The target is 1,4-dihydroxy-2-naphthoyl-CoA hydrolase from Actinomycetota.

Target sequence: MSGSALIDLEIESSTEGEVRARVPVTDGLKQPLGLVHGGVYAVIADALTAGDGRVVTSQTSFLRPVVSGTMAVVARRRHSGRTTAVWETDVADGEGRLCAVVRTTVARG

Starting minibinder sequence: MKSIKDMVKDAIELLEKRGLTENKNTKRFIKYITEEANEVRTAHQARKLRLYIFGYFEQLGIEMPEYIDKMMPELVKNNQ

Backbone model:
């Protein structure tokens, strides 16, 4: 399974229900205004939750722009059912400010 | 009929309609998704590419065509 060279996800810890990682910002991650785009956030959340299932819904709240540095990302499981789970992935900038939250529903099977 | 490559072509046309294709970041995005579409062979690869594209469009407020989610298995099958 080829991962995207565009998004360099560096796992820091992975426990049941919580995955922490870092992602360097490069120019390739940016949208027309020069900010990290929502597809990056969605792919990060998918990657961090891949061990629990396949993403079937994904919605991002854009709270603060990210333009450079390294993002600190944390995915936490908020609900675990028999066939589905809900995760929230927080994306923080290099100063620790919350910049985006991705809410994903994963299907277990 | 429609393939993952066609999904990407449709995405590019939406960006062209919005006048965004001369932006250097959009050109980079277009190049990447075009290259990735050529490599898609599995449902997993397709889902990842769809998330990447839809998230880009979500931030821009551009709605993607409804057929994509309804026809994903066919899009993957046709992507040869």
């Amino acid at each position: 399974m080829s991962g995207s060279a565009l998004i360099d996800l560096e796992i820091e810890s992975s426990t049941e229900g919580e995955v922490r990682a870092r992602v360097p910002v490069t120019d390739g991650l940016k949208q027309p205004l020069g900010l990290v785009h929502g597809g990056v956030y969605a792919v990060i959340a998918d990657a961090l939750t891949a061990g629990d299932g396949r993403v079937v819904t994904s919605q991002t709240s854009f709270l603060r722009p990210v333009v450079s540095g390294t993002m600190a990302v944390v995915a936490r499981r908020r609900h675990s059912g028999r066939t589905t789970a809900v995760w929230e992935t927080d994306v923080a900038d290099g100063e620790g400010r919350l910049c985006a939250v991705v809410r994903t529903t994963v299907a277990r099977g | 009929m429609k393939s993952i490559k066609d999904m990407v072509k449709d995405a590019i046309e939406l960006l062209e309609k919005r006048g965004l294709t001369e932006n250097k970041n959009t050109k980079r995005f277009i190049k990447y998704i075009t290259e990735e579409a050529n490599e898609v062979r599995t449902a997993h690869q397709a889902r990842k590419l769809r998330l990447y594209i839809f998230g880009y469009f979500e931030q821009l407020g551009i709605e993607m065509p409804e057929y994509i989610d309804k026809m994903m298995p066919e899009l993957v099958k046709n992507n040869q």

All structures and outcomes here are computed rather than measured, with each effect derived by comparing predicted interfaces.

## Round 1: Y32I, Y52F, Q59D

The binder carrying Y32I, Y52F and Q59D is predicted to gain substantial affinity over the starting design. In the binder's third helix, Y52F gives up a hydrogen bond to target H37, but the ring adds target L29 and V40 to its contacts with L6, H37 and V43. These largely nonpolar surroundings plausibly suit a ring without a hydroxyl.

Binder I32, in helix 2, keeps target L6 and adds G28, while binder D59, in helix 3, keeps a hydrogen bond to the target G38 backbone and loses F62. No substitution can be credited alone, and all three are carried forward.

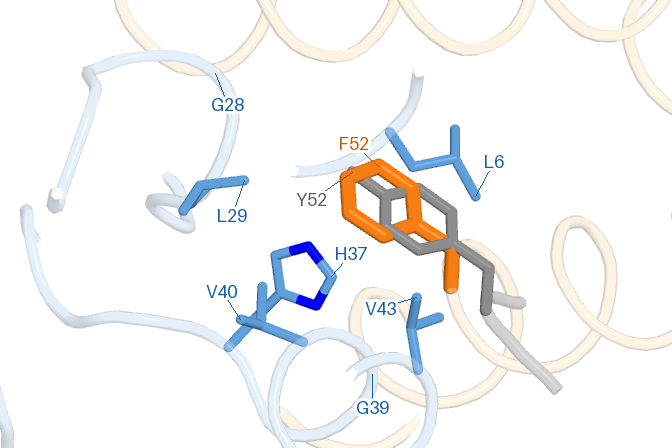
Y52F is shown among target L6, L29, H37, V40 and V43, with the old side chain gray, the new one orange and the target residues blue. Dashes in these pictures mark polar contacts in a single prediction; the text counts only contacts that most of the models share.

## Round 2: N25Y

N25Y is predicted to make a better binder. At this helix 2 position, asparagine touches target K30 and hydrogen bonds to the Q31 backbone, whereas tyrosine lies against target D27, K30, P32 and G34. The broader packing appears to outweigh the loss of both that hydrogen bond and a salt bridge from binder K24 to target D27. Y25 is retained.

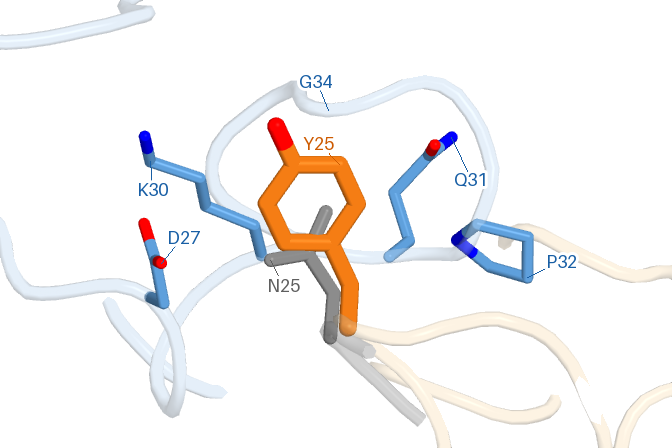
N25Y is shown beside target D27, K30, Q31, P32 and G34.

## Round 3: F29I, E35V, E36D, R47L

If the binder undergoes F29I, E35V, E36D and R47L, its complex is expected to form far less readily. In helix 3, R47L removes a salt bridge to target D46, a plausible cost. In helix 2, I29 meets target G28, D36 still touches target L6, and position 35 remains without a lasting contact. Binder F52 also loses target L29, and the binder Y56 backbone loses its hydrogen bond to target H37. The set is discarded.

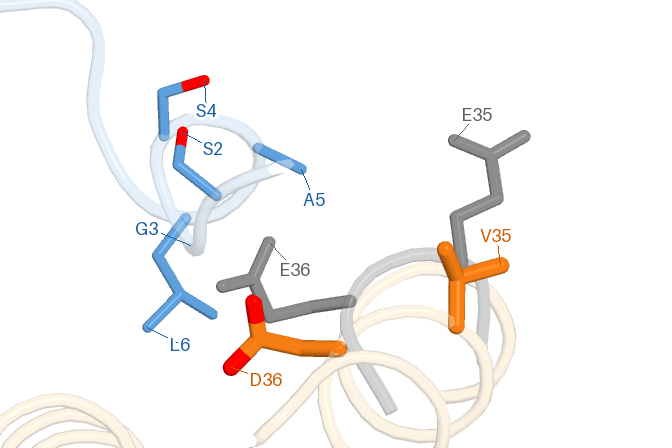
E36D and E35V are shown with target residues S2 through L6.

## Round 4: E22K, I32L, E36H, H44R

Together, E22K, I32L, E36H and H44R improve predicted binding. Where binder H44 only grazes the target from helix 3, the longer, positively charged arginine forms a salt bridge with target D46, hydrogen bonds to the D46 and G53 backbones, and rests against A50. Binder H36 adds a hydrogen bond to the target S4 backbone, and binder E39 gains bonds to target S2 and S4.

Binder L32 keeps the contacts of isoleucine, and loop position 22 has no persistent partner before or after. The new polar contacts may explain the gain, though none is isolated. This variant becomes the best design so far.

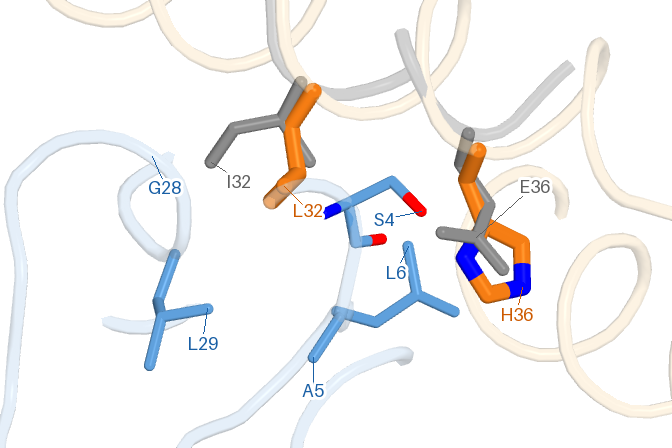
I32L and E36H are shown near target S4, L6 and G28.

## Round 5: E39K

E39K amounts to a neutral change in predicted binding. In helix 2, lysine merely touches target S4, where glutamate hydrogen bonds to both S2 and S4. Binder R44 also loses its bond to the target D46 backbone. These bonds seem to contribute little, perhaps because water can satisfy the same groups. E39 stays.

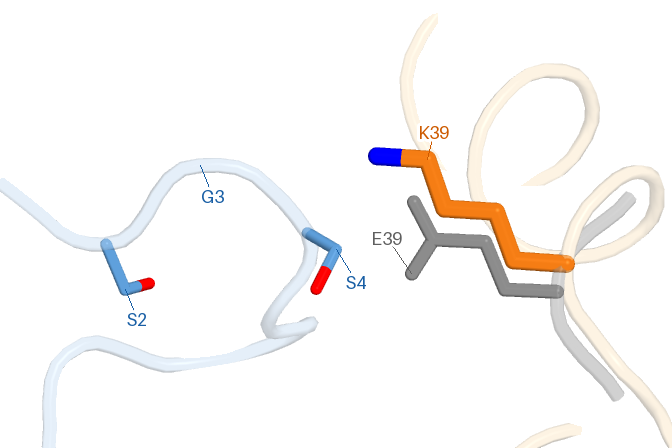
E39K is shown with target S2, G3 and S4.

## Round 6: E39Q

With E39Q, the binder is predicted to rank alongside the best design so far. Glutamine, similar in size to glutamate but uncharged, loses both serine hydrogen bonds and only brushes target S4. This again suggests that those bonds are dispensable. The substitution is not adopted.

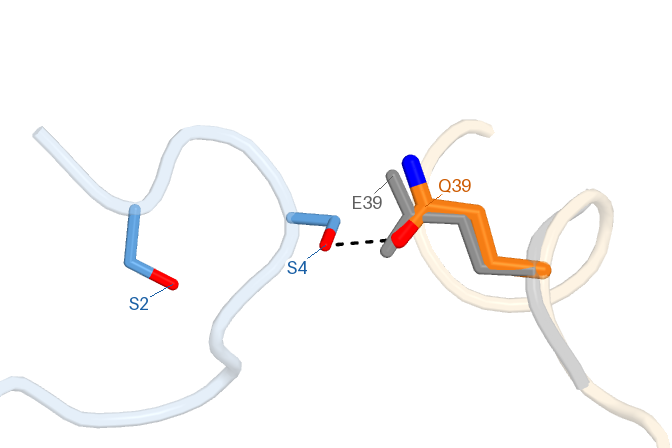
E39Q is shown with target S2 and S4.

## Round 7: N23E, F29V, L32V

The N23E, F29V and L32V variant is predicted to lose much of its affinity and is dropped. Beforehand, binder loop residue N23 hydrogen bonds to the target P32 backbone, F29 skims target G28 and H37, and L32 covers target L6 and G28. The variant cannot be placed reliably, so its contacts are unknown. Smaller side chains may loosen the packing of helix 2, and glutamate lacks the hydrogen bond donor of asparagine.

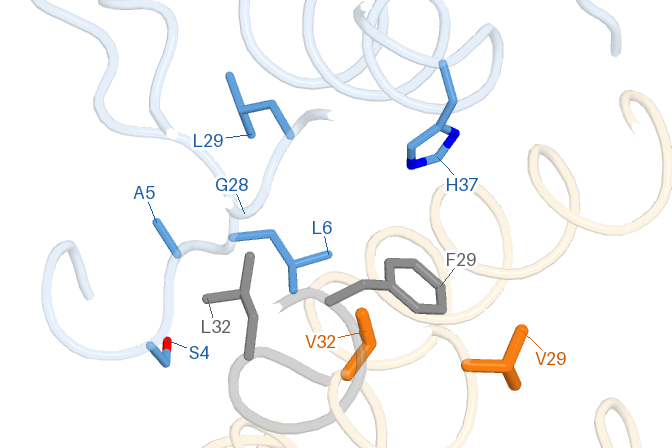
L32V and F29V are shown with target L6, G28, L29 and H37.

## Round 8: Y25T, T26D, L49I, F52S

Y25T, T26D, L49I and F52S are expected to make a far worse binder, and none is kept. In the best design so far, T26 grazes target P32, L49 touches target L6, and the Y25 and F52 rings pack broadly. The variant has no dependable binding arrangement. Exchanging both rings for small polar side chains is a likely cause, although their separate costs are unresolved.

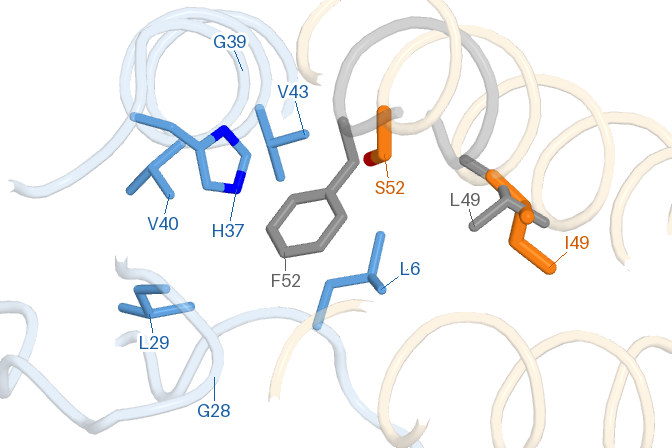
F52S and L49I are shown near target L6, L29, H37 and V43, with the variant laid onto the earlier design's pose.

## Round 9: Y25H, L32I, H36E, K48L

After Y25H, L32I, H36E and K48L, the complex is predicted to form less readily. Binder H25 keeps the partners of tyrosine and adds a hydrogen bond to the target D27 backbone, while I32 preserves the contacts of leucine. The cost may therefore lie with H36E, which loses the target S4 backbone bond, or K48L in helix 3, which exchanges target L6 and V43 for a nonpolar contact with charged D46. The variant is set aside.

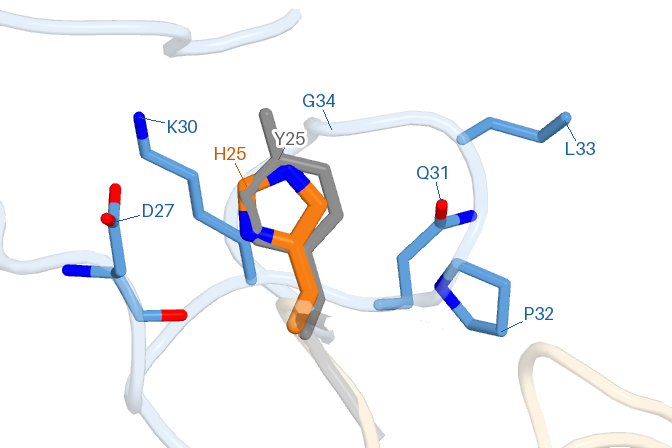
Y25H is shown beside target D27, K30 and G34.

## Round 10: H36N

H36N has essentially no effect on predicted binding. Asparagine still touches target L6 but lacks the hydrogen bond that histidine makes to the S4 backbone. That bond thus appears optional, and its loss alone is unlikely to explain round 9. H36 remains.

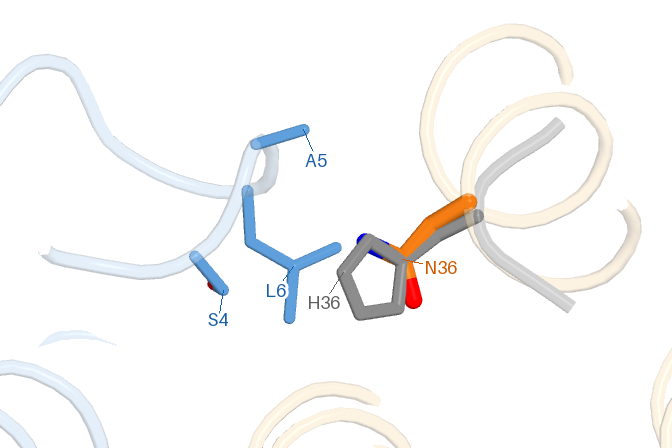
H36N is shown with target S4, A5 and L6.

## Round 11: Y25Q

Y25Q is a predicted setback. Glutamine keeps target K30 and picks up Q31, but leaves D27 and G34. As in round 2, tyrosine outperforms an amide here, probably because a broad, rigid ring covers this surface more fully. Y25 stays.

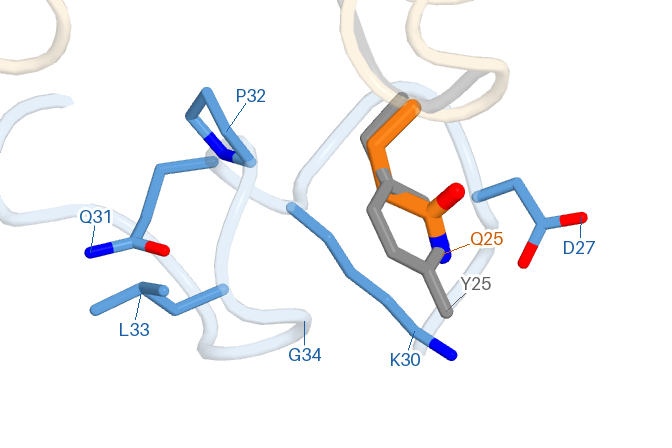
Y25Q is shown beside target D27, K30, Q31 and G34.

## Round 12: R44P, L51F, F52H

With R44P, L51F and F52H, the binder is predicted to rank far below the best design so far. Binder P44 loses every contact of arginine and may distort helix 3. Binder H52 hydrogen bonds to target H37 but loses L29 and V40, much like the original tyrosine. Binder F51 keeps target A42 and D46 and adds S58, leaving positions 44 and 52 as the likelier causes. The set is rejected.

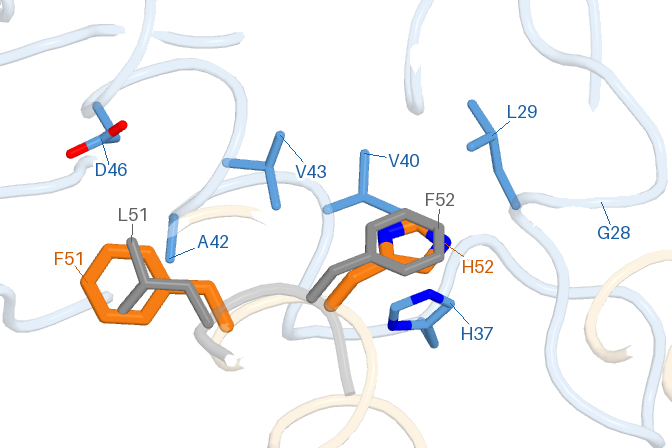
F52H and L51F are shown among target L29, H37, V40, A42, V43 and D46.

## Round 13: L20Y, F29D, E35D, R44M

The L20Y, F29D, E35D and R44M variant is expected to lose affinity sharply and is not carried forward. In the best design so far, loop residue L20 meets target P32, while binder F29 and E35 make only glancing contacts. The variant's placement is too uncertain to compare. Methionine cannot, however, reproduce the salt bridge to target D46, and a charge at position 29 might disturb the binder's own packing.

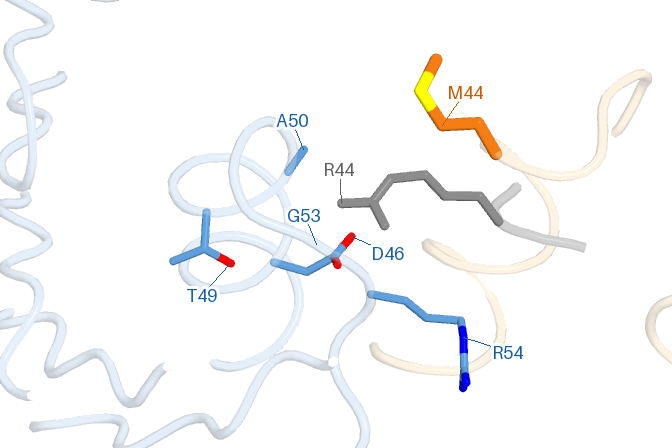
R44M is shown with target D46, A50 and G53.

## Round 14: T26V, R28E, L32K, H36V

T26V, R28E, L32K and H36V, all in helix 2, are predicted to give a comparable binder. Binder K32 keeps target L6 and G28, adds L29, and hydrogen bonds to the A5 and L6 backbones, so its hydrocarbon stem may stand in for leucine. Binder V26 settles against target P32, E28 still touches target D27, and V36 trades the target S4 hydrogen bond for packing. This face seems tolerant, but the substitutions are not adopted.

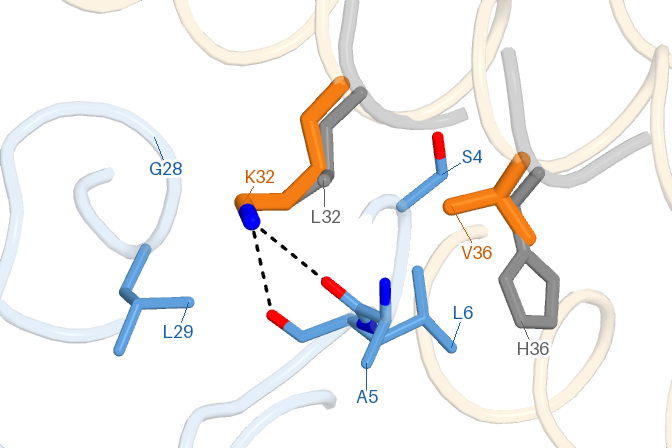
L32K and H36V are shown near target S4, A5, L6, G28 and L29.

## Round 15: N23D, Y25K, R28K, K48F

If the binder takes N23D, Y25K, R28K and K48F, the modelled complex forms less readily. Binder D23 loses the hydrogen bond to target P32, and K25 trades target D27 for P32. Binder F48 leaves target L6 and V43 for S2, G3, D46 and A47, while binder R44 loses its salt bridge. A new salt bridge from binder K28 to target D27 apparently fails to compensate, and the variant is dropped.

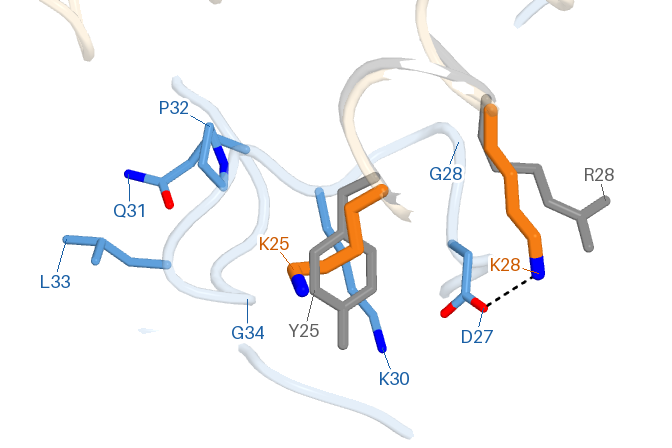
Y25K and R28K are shown beside target D27, K30, P32 and G34.

## Round 16: R44D, R47L, K48H, F52V

R44D, R47L, K48H and F52V greatly weaken predicted binding and are discarded. Both arginine salt bridges to target D46 disappear, although binder H48 hydrogen bonds to that residue. The small V52 reaches only target L6 and H37, losing L29, V40 and V43. Helix 3 thus gives up charge pairing and nonpolar packing together, and either could account for the decline.

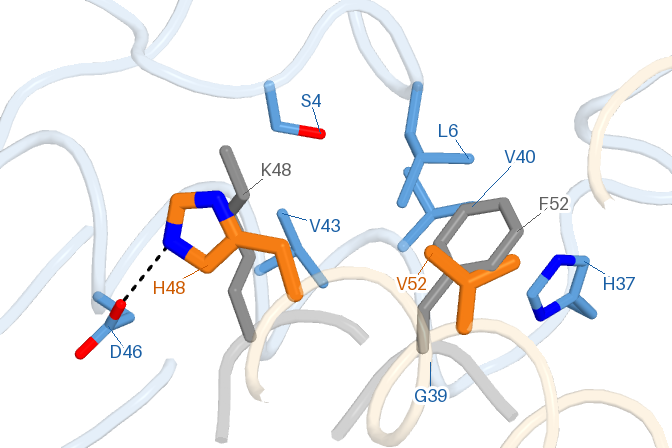
F52V and K48H are shown among target L6, H37, V40, V43 and D46.

## Round 17: H36Q, R44D, R47N, D59Q

Taken together, H36Q, R44D, R47N and D59Q are a large predicted setback. Binder Q36 loses the target S4 bond, and neither arginine remains to pair with target D46. New contacts do appear: binder D44 pairs with target R54, K48 pairs with target D46, N47 hydrogen bonds to the target V55 backbone, and Q59 adds bonds to target Q31 and the V36 backbone. The contacts alone do not explain so large a decline, though the missing arginines are a plausible cause. Nothing is retained.

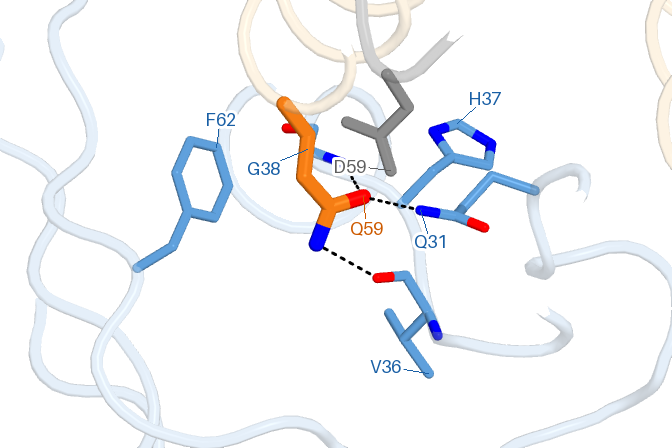
D59Q is shown with target Q31, V36, H37, G38 and F62.

## Round 18: N23Y, K24A, Y25N, G55S

With N23Y, K24A, Y25N and G55S, the binder is expected to rank far below the best design so far. Binder Y23 touches target P32 without the backbone hydrogen bond, and N25 keeps only target K30, reversing the favorable substitution of round 2. Contacts at positions 24 and 55 remain minimal, while binder F52 loses target V40. Position 25 probably bears part of the cost, and the set is rejected.

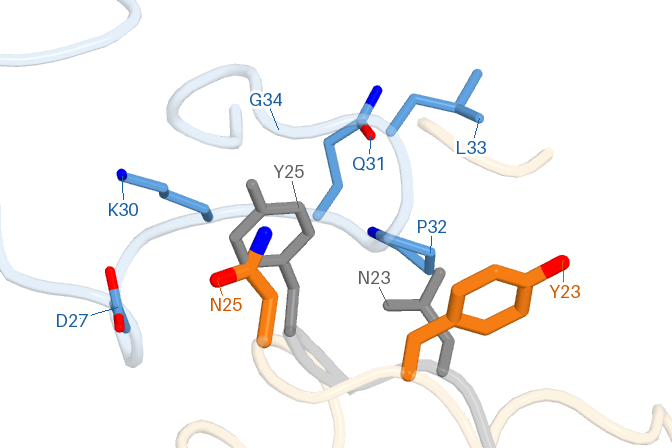
Y25N and N23Y are shown beside target D27, K30, P32 and G34.

## Round 19: R28A

The R28A variant is predicted to keep about the affinity of the best design so far. Alanine touches target D27 as arginine does, suggesting that neither length nor charge is needed here, in agreement with round 14. The substitution is not adopted.

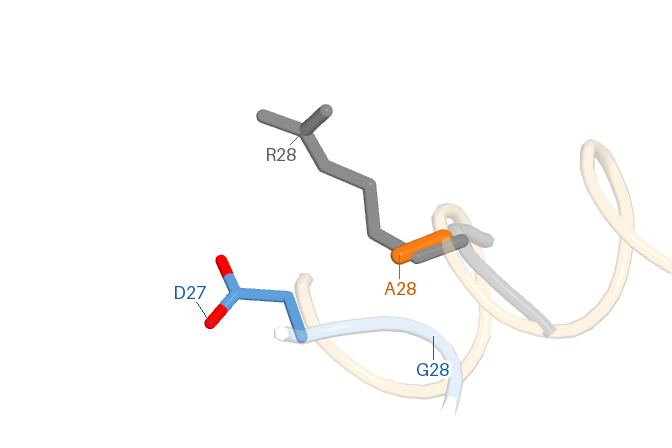
R28A is shown with target D27 and G28.

## The best design and the target's preferences

The best design overall comes from round 4. It carries E22K, N25Y, Y32L, E36H, H44R, Y52F and Q59D relative to the start, and is predicted to bind far better, with a confidently modelled interface.

Final sequence: MKSIKDMVKDAIELLEKRGLTKNKYTKRFIKLITEHANEVRTARQARKLRLFIFGYFEDLGIEMPEYIDKMMPELVKNNQ

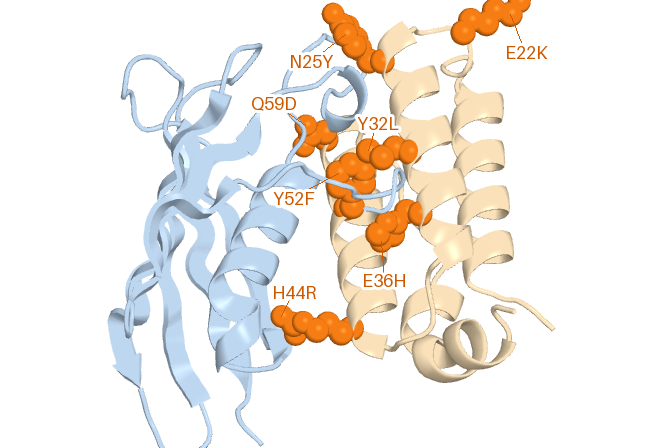
The final complex is shown with the target pale blue, the binder pale orange and side chains that differ from the start as orange spheres.

The predictions favor two aromatic anchors and a positive patch. Tyrosine at binder position 25, spread over target D27, K30 and G34, has the clearest support, outperforming asparagine and glutamine in single substitutions. Phenylalanine at position 52 appears to suit the site lined by target L6, L29, H37, V40 and V43, and arginines at 44 and 47 complement target D46, though these preferences are inferred from combined substitutions. Binder N23 also seems worth keeping for its bond to the target P32 backbone. Binder Y56, D59 and L60 complete the interface around target P32 to G38, but their individual contributions are untested.

Binder positions 28, 36 and 39 tolerate the single substitutions tried, and position 32 accepts leucine or, in combination, lysine. The predictions disfavor designs that shrink F52 or make it polar, remove the arginines facing target D46, or replace N23, F29 or K48 along with other residues. Overall, they favor preserving aromatic packing and the arginine salt bridges over adding hydrogen bonds elsewhere.